The binder covers a stretch of beta sheet on a MoaD/ThiS family protein from Thermoprotei. Valine, leucine and methionine side chains make much of this surface hydrophobic, while the neighboring loops offer polar side chains and exposed backbone.

The target sequence is MKVKVVFLHRAADLVPPDKRNVELELPDNATLKDLLNVIKEKVSKRIGEGVLKKRLIFNIVVNGLSVASLDHRLSDGDVVMFMTPEMGG

The binder is a nanobody (VHH) of 119 residues, which starts as EVQLLESGGGEVQPGGSLRLSCAASGFSALTLLQSWYRQAPGKQREWVSHILLHGGIVYAESVKGRFTISRDNAKNTLYLQMSSLRAEDTAVYYCARWIIYREEMLHVWGQGTLVTVKP

The two are predicted to dock like this:
């Protein structure tokens, strides 16, 4: 399946400009955790690994709704946005 | 195609208030995120505030407590109430939306409205 990923605000500062809005291929039935592993390998090791290890904190928004669990299941065509919360990330 | 038009900019004294509006026109699209940005002369554009599709609101630290973002979905209009204005708030203010249109994600921008806070 394919998802669209957008990095905004301070999250955008951690990725090259050409990777701040990308489409990524995921396995079927993938979760946010699976997405973060793909981000680690193909977009930014710092963001992917940092979020997985709880060293970076972002507001993760799927189709306009903030989600708290990395076990959240994704669907084909989902839009996932990474945004800085009020705390630094 | 969605078009955004800001209004409400002008000159104001320090400590003053202004209310910016951003009217959206054109056909309807799913709006995931509505935002205000600003760009001061000689500086990079910076994010000010946003409202998510489901109502979540976030402010940049520099404006928190002074600016209030709101929307009127019936009028398809975004607002920014600015209070306690300072010289450093002088900028061209832009509204923007991330939308889904015909399965494409688009980032749509307005033309901007100038806010000048006199020294």

Every structure and outcome here reflects a prediction model's view of the interface, not a laboratory measurement. Residues are numbered sequentially along each chain, not by an antibody scheme. Each design makes one edit to the parent, meaning the best binder so far.

In CDR1, the binder's Leu33 only grazes the target's Leu8, Met81 and Met83. Suppose L33W were present. Would this be a poorer binder?

Yes, a poorer one is predicted, and the parent stays. The model finds no convincing placement for this design. Tryptophan suits hydrophobic neighbors chemically, but its large, rigid ring may not fit the space that leucine occupies.

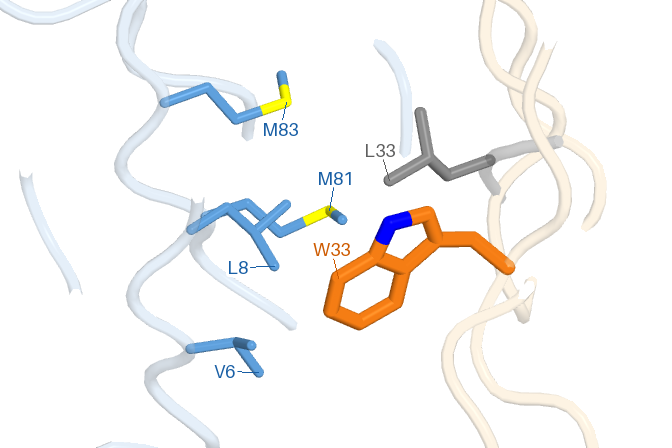
L33W is shown with the old side chain in gray, the new one in orange, and target Val6, Leu8, Met81 and Met83 in blue. These views use one predicted model apiece and draw its polar contacts as dashes; the text counts only contacts that most of the models share.

The binder's Glu103, in CDR3, makes marginal contact with target Lys4. Should we expect E103G to boost binding?

No, expect little change, so the edit is not kept. Gly103 also just reaches Lys4, and elsewhere binder Leu52 stops packing against target Met83. Glutamate and lysine can form a salt bridge, but this pair apparently contributes little.

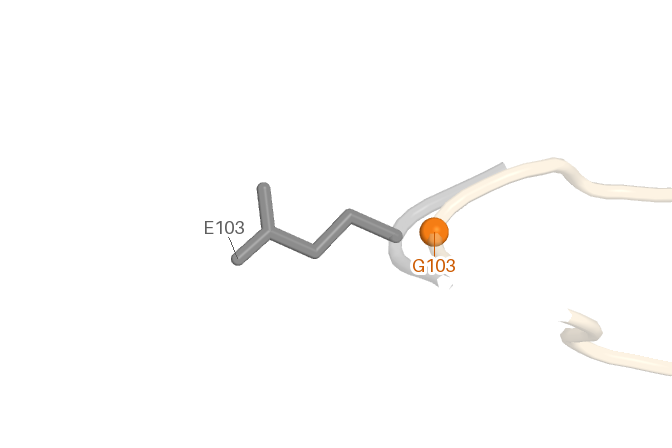
The E103G site is shown, with no target residue near enough to draw.

In CDR2, binder His50 lightly touches target His9 and Met83. Is the H50N design worse at binding than the parent?

No, it is predicted to be about equivalent, and the parent keeps histidine. Asn50 forms a hydrogen bond to His9. A new hydrogen bond need not bring a net gain, possibly because both partners give up bonds to water to make it.

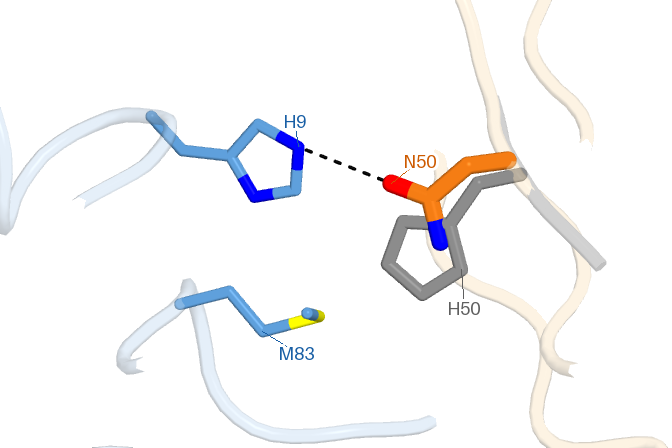
H50N is shown beside target His9 and Met83.

L33T puts threonine where the binder's leucine brushes target Leu8, Met81 and Met83. Is this a gain-of-affinity edit?

No, it reduces predicted affinity and is dropped. The modelled complex is too uncertain to show new contacts. Threonine is shorter and more polar than leucine, so it probably covers this hydrophobic patch less well.

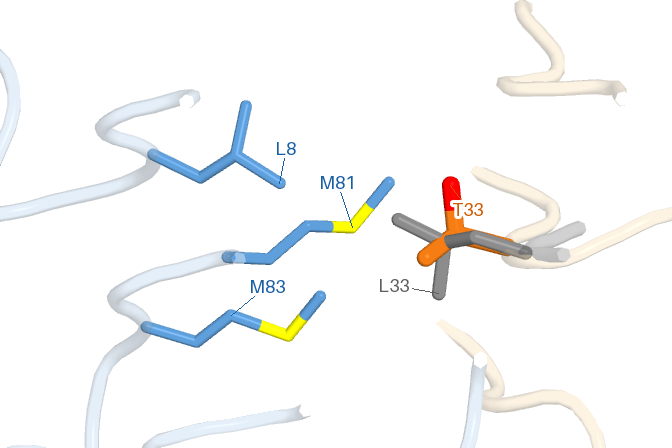
L33T appears with target Leu8, Met81 and Met83.

The binder's Leu53, in CDR2, is only just in contact with the target loop at Asn63 and Gly64. Does L53T strengthen or weaken the complex?

It weakens the predicted complex, and the parent stands. No reliable binding arrangement emerges, so contacts cannot explain the loss. Threonine may be too short to reach the loop usefully.

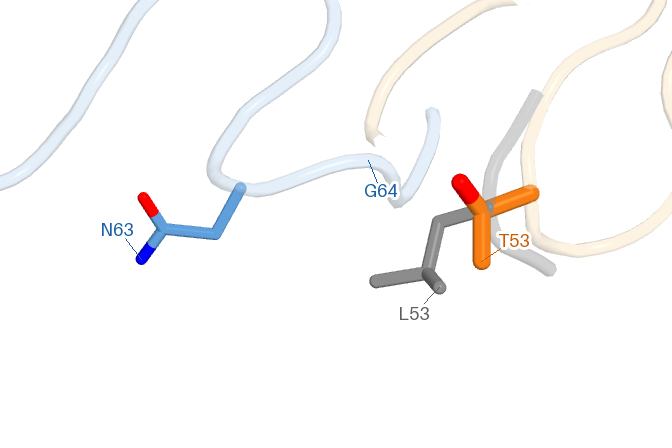
L53T is shown near target Asn63 and Gly64.

L33V keeps a hydrocarbon side chain where binder Leu33 skims target Leu8, Met81 and Met83. Does it improve binding, or is it a liability?

It is a predicted liability and is set aside. The model cannot place this design with confidence. Since valine fails along with threonine and tryptophan, polarity alone is an unlikely explanation. Leucine's length and shape seem to matter, either against the target or in supporting CDR1.

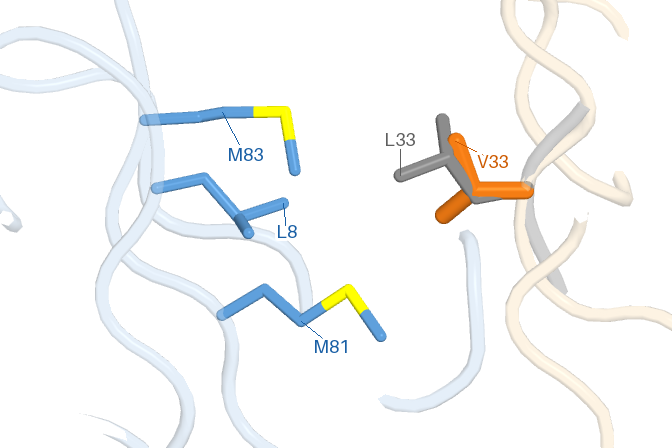
L33V is drawn with target Leu8, Met81 and Met83.

Binder Leu53 still makes only glancing contact with target Asn63 and Gly64. Suppose L53R were present. Would the nanobody become a poorer binder?

No, it is predicted to become a better one, and this design is the new parent. Arg53 hydrogen-bonds to the backbone of Asn63 and rests against Gly64, while binder His54 loses its packing on Gly64. Arginine's long chain and terminal hydrogen-bond donors probably let it engage backbone that leucine cannot.

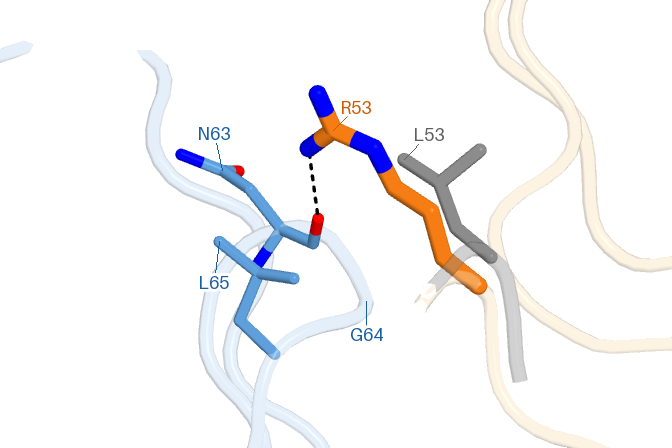
L53R is shown with target Asn63, Gly64 and Leu65.

Next door, binder Leu52 sits against target Val61 and Met83. Should we expect L52Y to boost binding?

No, expect a decline, so leucine stays. The design has no dependable modelled position on the target. Tyrosine's larger ring and hydroxyl may be hard to accommodate where a compact aliphatic side chain meets the sheet.

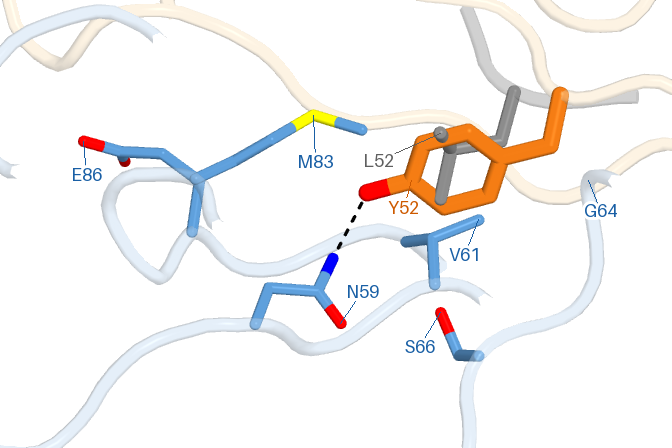
L52Y appears among target Asn59, Val61, Gly64, Ser66, Met83 and Glu86.

In the current parent, Leu32 of CDR1 nestles against target Asn63, Gly64, Val79 and Met81. Is the L32V design worse at binding than the parent?

Yes, it is predicted to be worse, and it is not carried forward. Its placement is uncertain. Leucine spans the gap between the target's loop and sheet, and valine, one carbon shorter, probably cannot reach both.

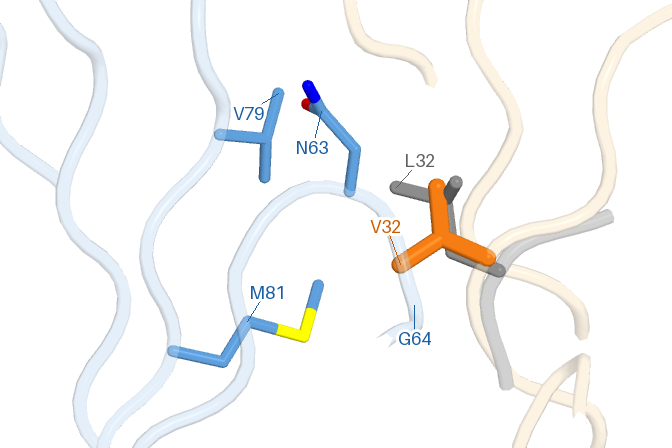
L32V is shown with target Asn63, Gly64, Val79 and Met81.

The binder's Trp98, in CDR3, lies against target Val6 and Met81. Is W98L a gain-of-affinity edit?

No, predicted affinity falls, and tryptophan is retained. The model does not settle on a trustworthy complex. The broad indole ring likely covers more of the hydrophobic sheet than leucine can.

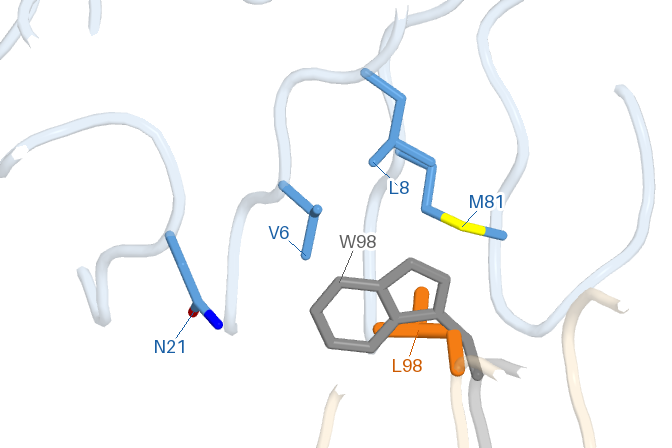
W98L is drawn beside target Val6, Leu8, Asn21 and Met81.

Also in CDR3, binder Met105 presses against target Lys4, Val6 and Val79. Does M105L strengthen or weaken the complex?

It greatly strengthens the predicted complex, and the new parent carries both L53R and M105L. Leu105 keeps the contacts with Lys4 and Val79 but no longer packs against Val6, so the contacts do not explain the gain. One possibility is that leucine, being less flexible than methionine, loses less freedom on binding.

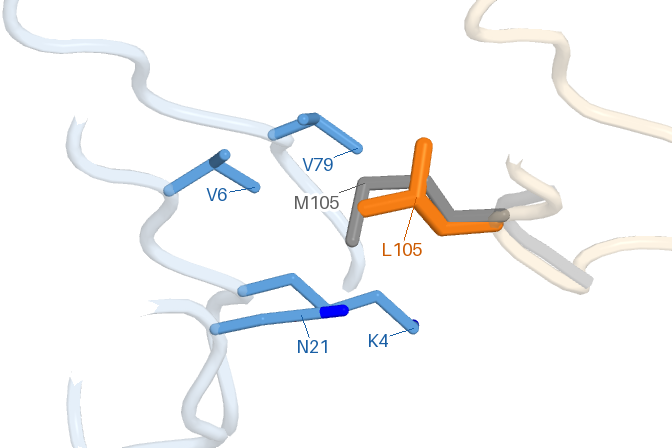
M105L is shown with target Lys4, Val6, Asn21 and Val79.

L32N places an amide where the binder's leucine meets target Asn63, Gly64, Val79 and Met81. Does it improve binding, or is it a liability?

It is predicted to be a severe liability, and the parent is unchanged. No credible docking is found. Asparagine branches like leucine, but burying its polar end against valine and methionine is probably costly. Together with L32V, this suggests a need for both reach and hydrophobicity.

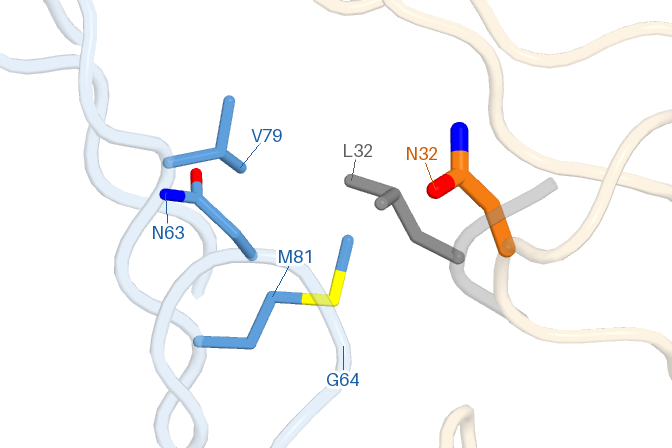
The L32N design is laid onto the parent's pose, beside target Asn63, Gly64, Val79 and Met81.

With Leu105 in the parent, binder Trp98 still covers target Val6 and Met81. Suppose W98L were made in this setting. Would the binder be poorer?

Yes, far poorer in the prediction, so Trp98 stays. Leu98 holds on to Met81 but loses Val6, and binder Leu32 no longer packs against target Gly64 or Met81. The large ring may therefore both cover the sheet and help seat CDR1.

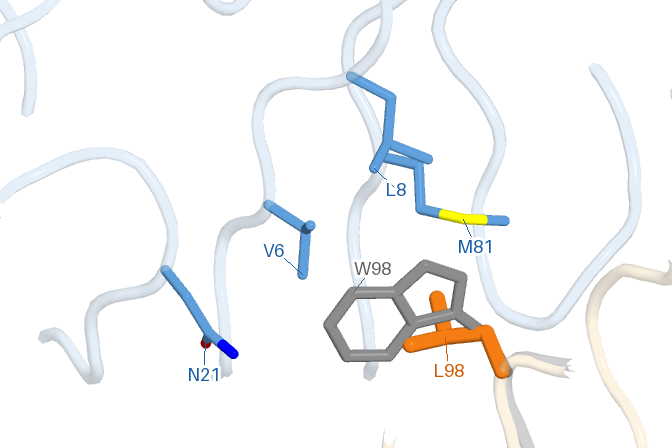
W98L appears with target Val6, Leu8, Asn21 and Met81.

In this parent, binder His50 both hydrogen-bonds to target His9 and leans against it. Should we expect H50G to boost binding?

No, expect a steep decline, and the edit is discarded. Gly50 makes no consistent contact with the target, and the binder docks differently. Since asparagine also bonds to His9 and is tolerated in the starting design, this position seems to call for a side chain that can partner His9.

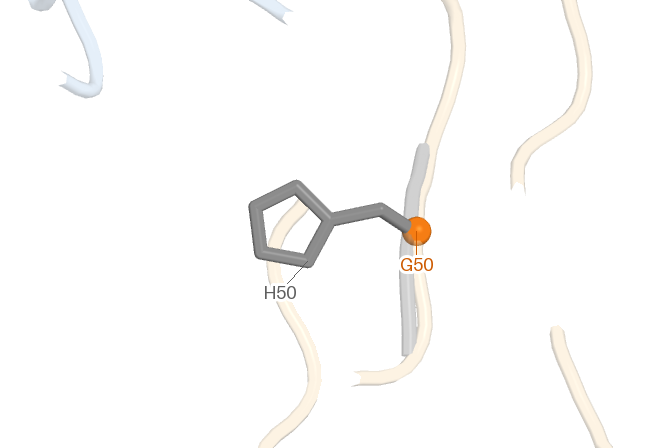
The H50G site is shown with the parent laid onto the new pose and no target residue close enough to draw.

The binder's His54, in CDR2, rests on target Leu65. Is the H54G design worse at binding than the parent?

No, it is predicted to be better, and H54G joins L53R and M105L in the parent. The packing on Leu65 gives way to a hydrogen bond between the backbones of binder Gly54 and target Gly64. Without a side chain, the loop can probably approach or bend in the way this bond requires.

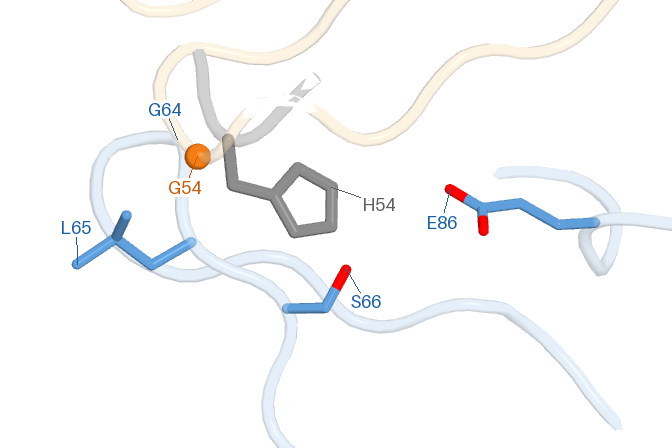
H54G is shown with target Gly64, Leu65, Ser66 and Glu86.

G54A adds a methyl group to the binder glycine whose backbone bonds to target Gly64. Is this a gain-of-affinity edit?

No, it lowers predicted affinity, and glycine remains. Ala54 loses the hydrogen bond and only brushes target Gly64 and Leu65, although binder Trp98 gains contact with target Asn21. Even a methyl group may crowd the loops or disfavor a backbone shape open to glycine.

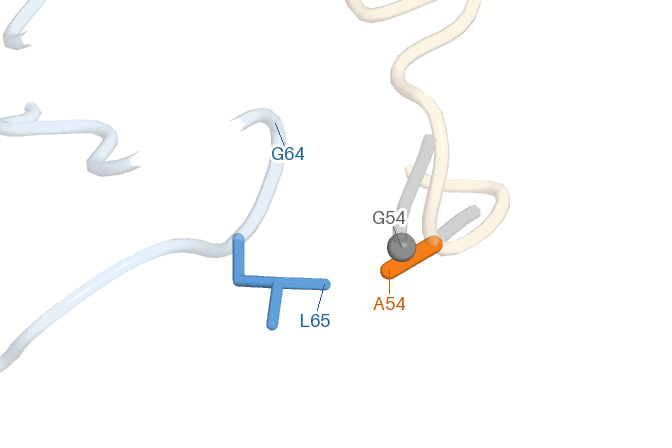
G54A is drawn next to target Gly64 and Leu65.

Binder Gly56, further along CDR2, has no persistent contact with the target. Does G56N strengthen or weaken the complex?

It does neither appreciably in the prediction, and the parent is kept. Asn56 makes only faint contact with target Ser66. This position seems to lie at the rim, where a side chain has room but little to do.

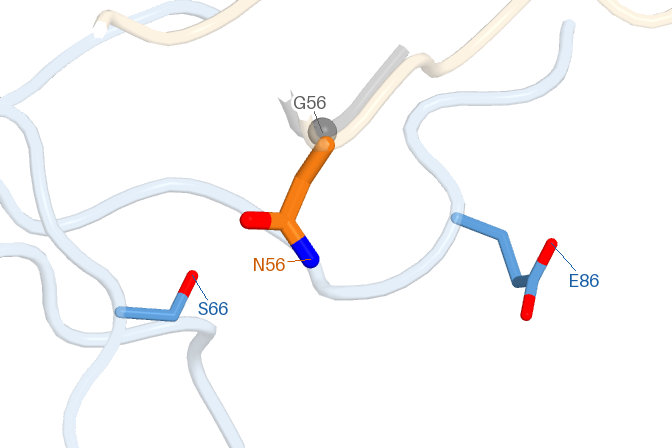
G56N appears near target Ser66 and Glu86.

Binder Arg53 hydrogen-bonds to the backbone of target Asn63 and lies against Gly64. Does R53N improve binding, or is it a liability?

It is a major predicted liability, so arginine stays. Asn53 keeps the Gly64 contact but loses the hydrogen bond, while binder Trp98 picks up target Asn21. Asparagine and threonine can both donate hydrogen bonds, so arginine's advantage probably depends on its reach, though its charge may also help.

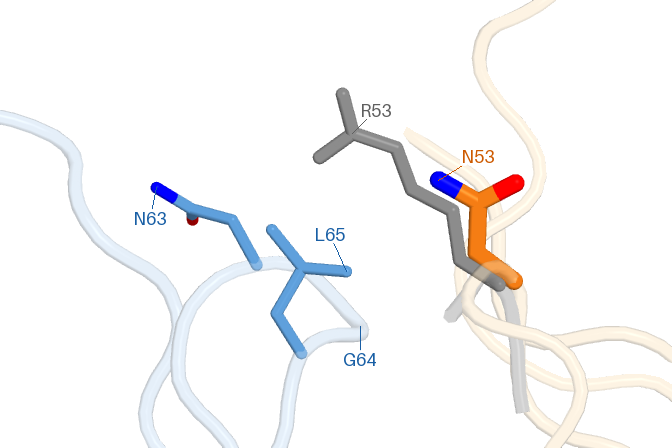
R53N is shown with target Asn63, Gly64 and Leu65.

The parent's Gly54 pairs backbone to backbone with target Gly64. Suppose G54T were present. Would this be a poorer binder?

Yes, a much poorer one is predicted, and the edit is rejected. Thr54 hydrogen-bonds to the Gly64 backbone and packs against target Leu65. Binder His50 gains target Met83 and binder Arg53 gains Leu65, while binder Ile100 loses target Val79. These contacts do not account for so large a loss. As histidine and alanine also trail glycine, a side chain here may strain the loop.

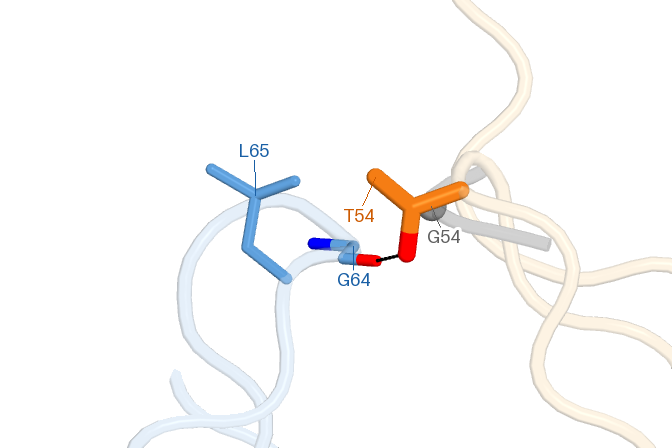
G54T is drawn beside target Gly64 and Leu65.

The best design overall combines L53R, H54G and M105L. It is predicted to bind far better than the starting design, and its interface is modelled with confidence.

Its sequence is EVQLLESGGGEVQPGGSLRLSCAASGFSALTLLQSWYRQAPGKQREWVSHILRGGGIVYAESVKGRFTISRDNAKNTLYLQMSSLRAEDTAVYYCARWIIYREELLHVWGQGTLVTVKP

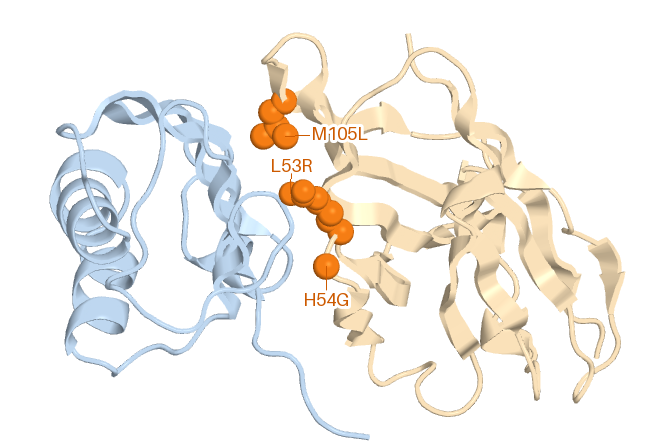
The whole final complex is shown with the target in pale blue, the binder in pale orange, and the side chains that differ from the start as orange spheres.

On the target's sheet, the predictions favor hydrophobic side chains of the appropriate shape. Binder Leu32 meets target Asn63, Val79 and Met81, and binder Leu52 meets Val61 and Met83. From CDR3, Trp98 spreads over target Val6, Leu8 and Met81, Ile100 touches Val79, and Leu105, strongly preferred to methionine, lies against Lys4 and Val79. Leucine is also favored at binder position 33, despite its light contacts.

At the target's loops, the predictions favor well-placed hydrogen bonds. Binder position 50 suits a polar partner for target His9, either histidine or, in the starting design, asparagine. Position 53 suits a long donor, arginine, that reaches the backbone of target Asn63, and position 54 suits glycine, whose backbone pairs with target Gly64. Binder Trp47 and Val58 also contact target His9 and Glu86 respectively, but no design tests them.

The predictions argue against shorter or polar side chains at binder positions 32 and 33, bulky aromatics at 33 and 52, shrinking Trp98, stripping the side chain from 50, shortening Arg53, and adding a side chain at 54. The edits tried at 56 and 103 make little predicted difference.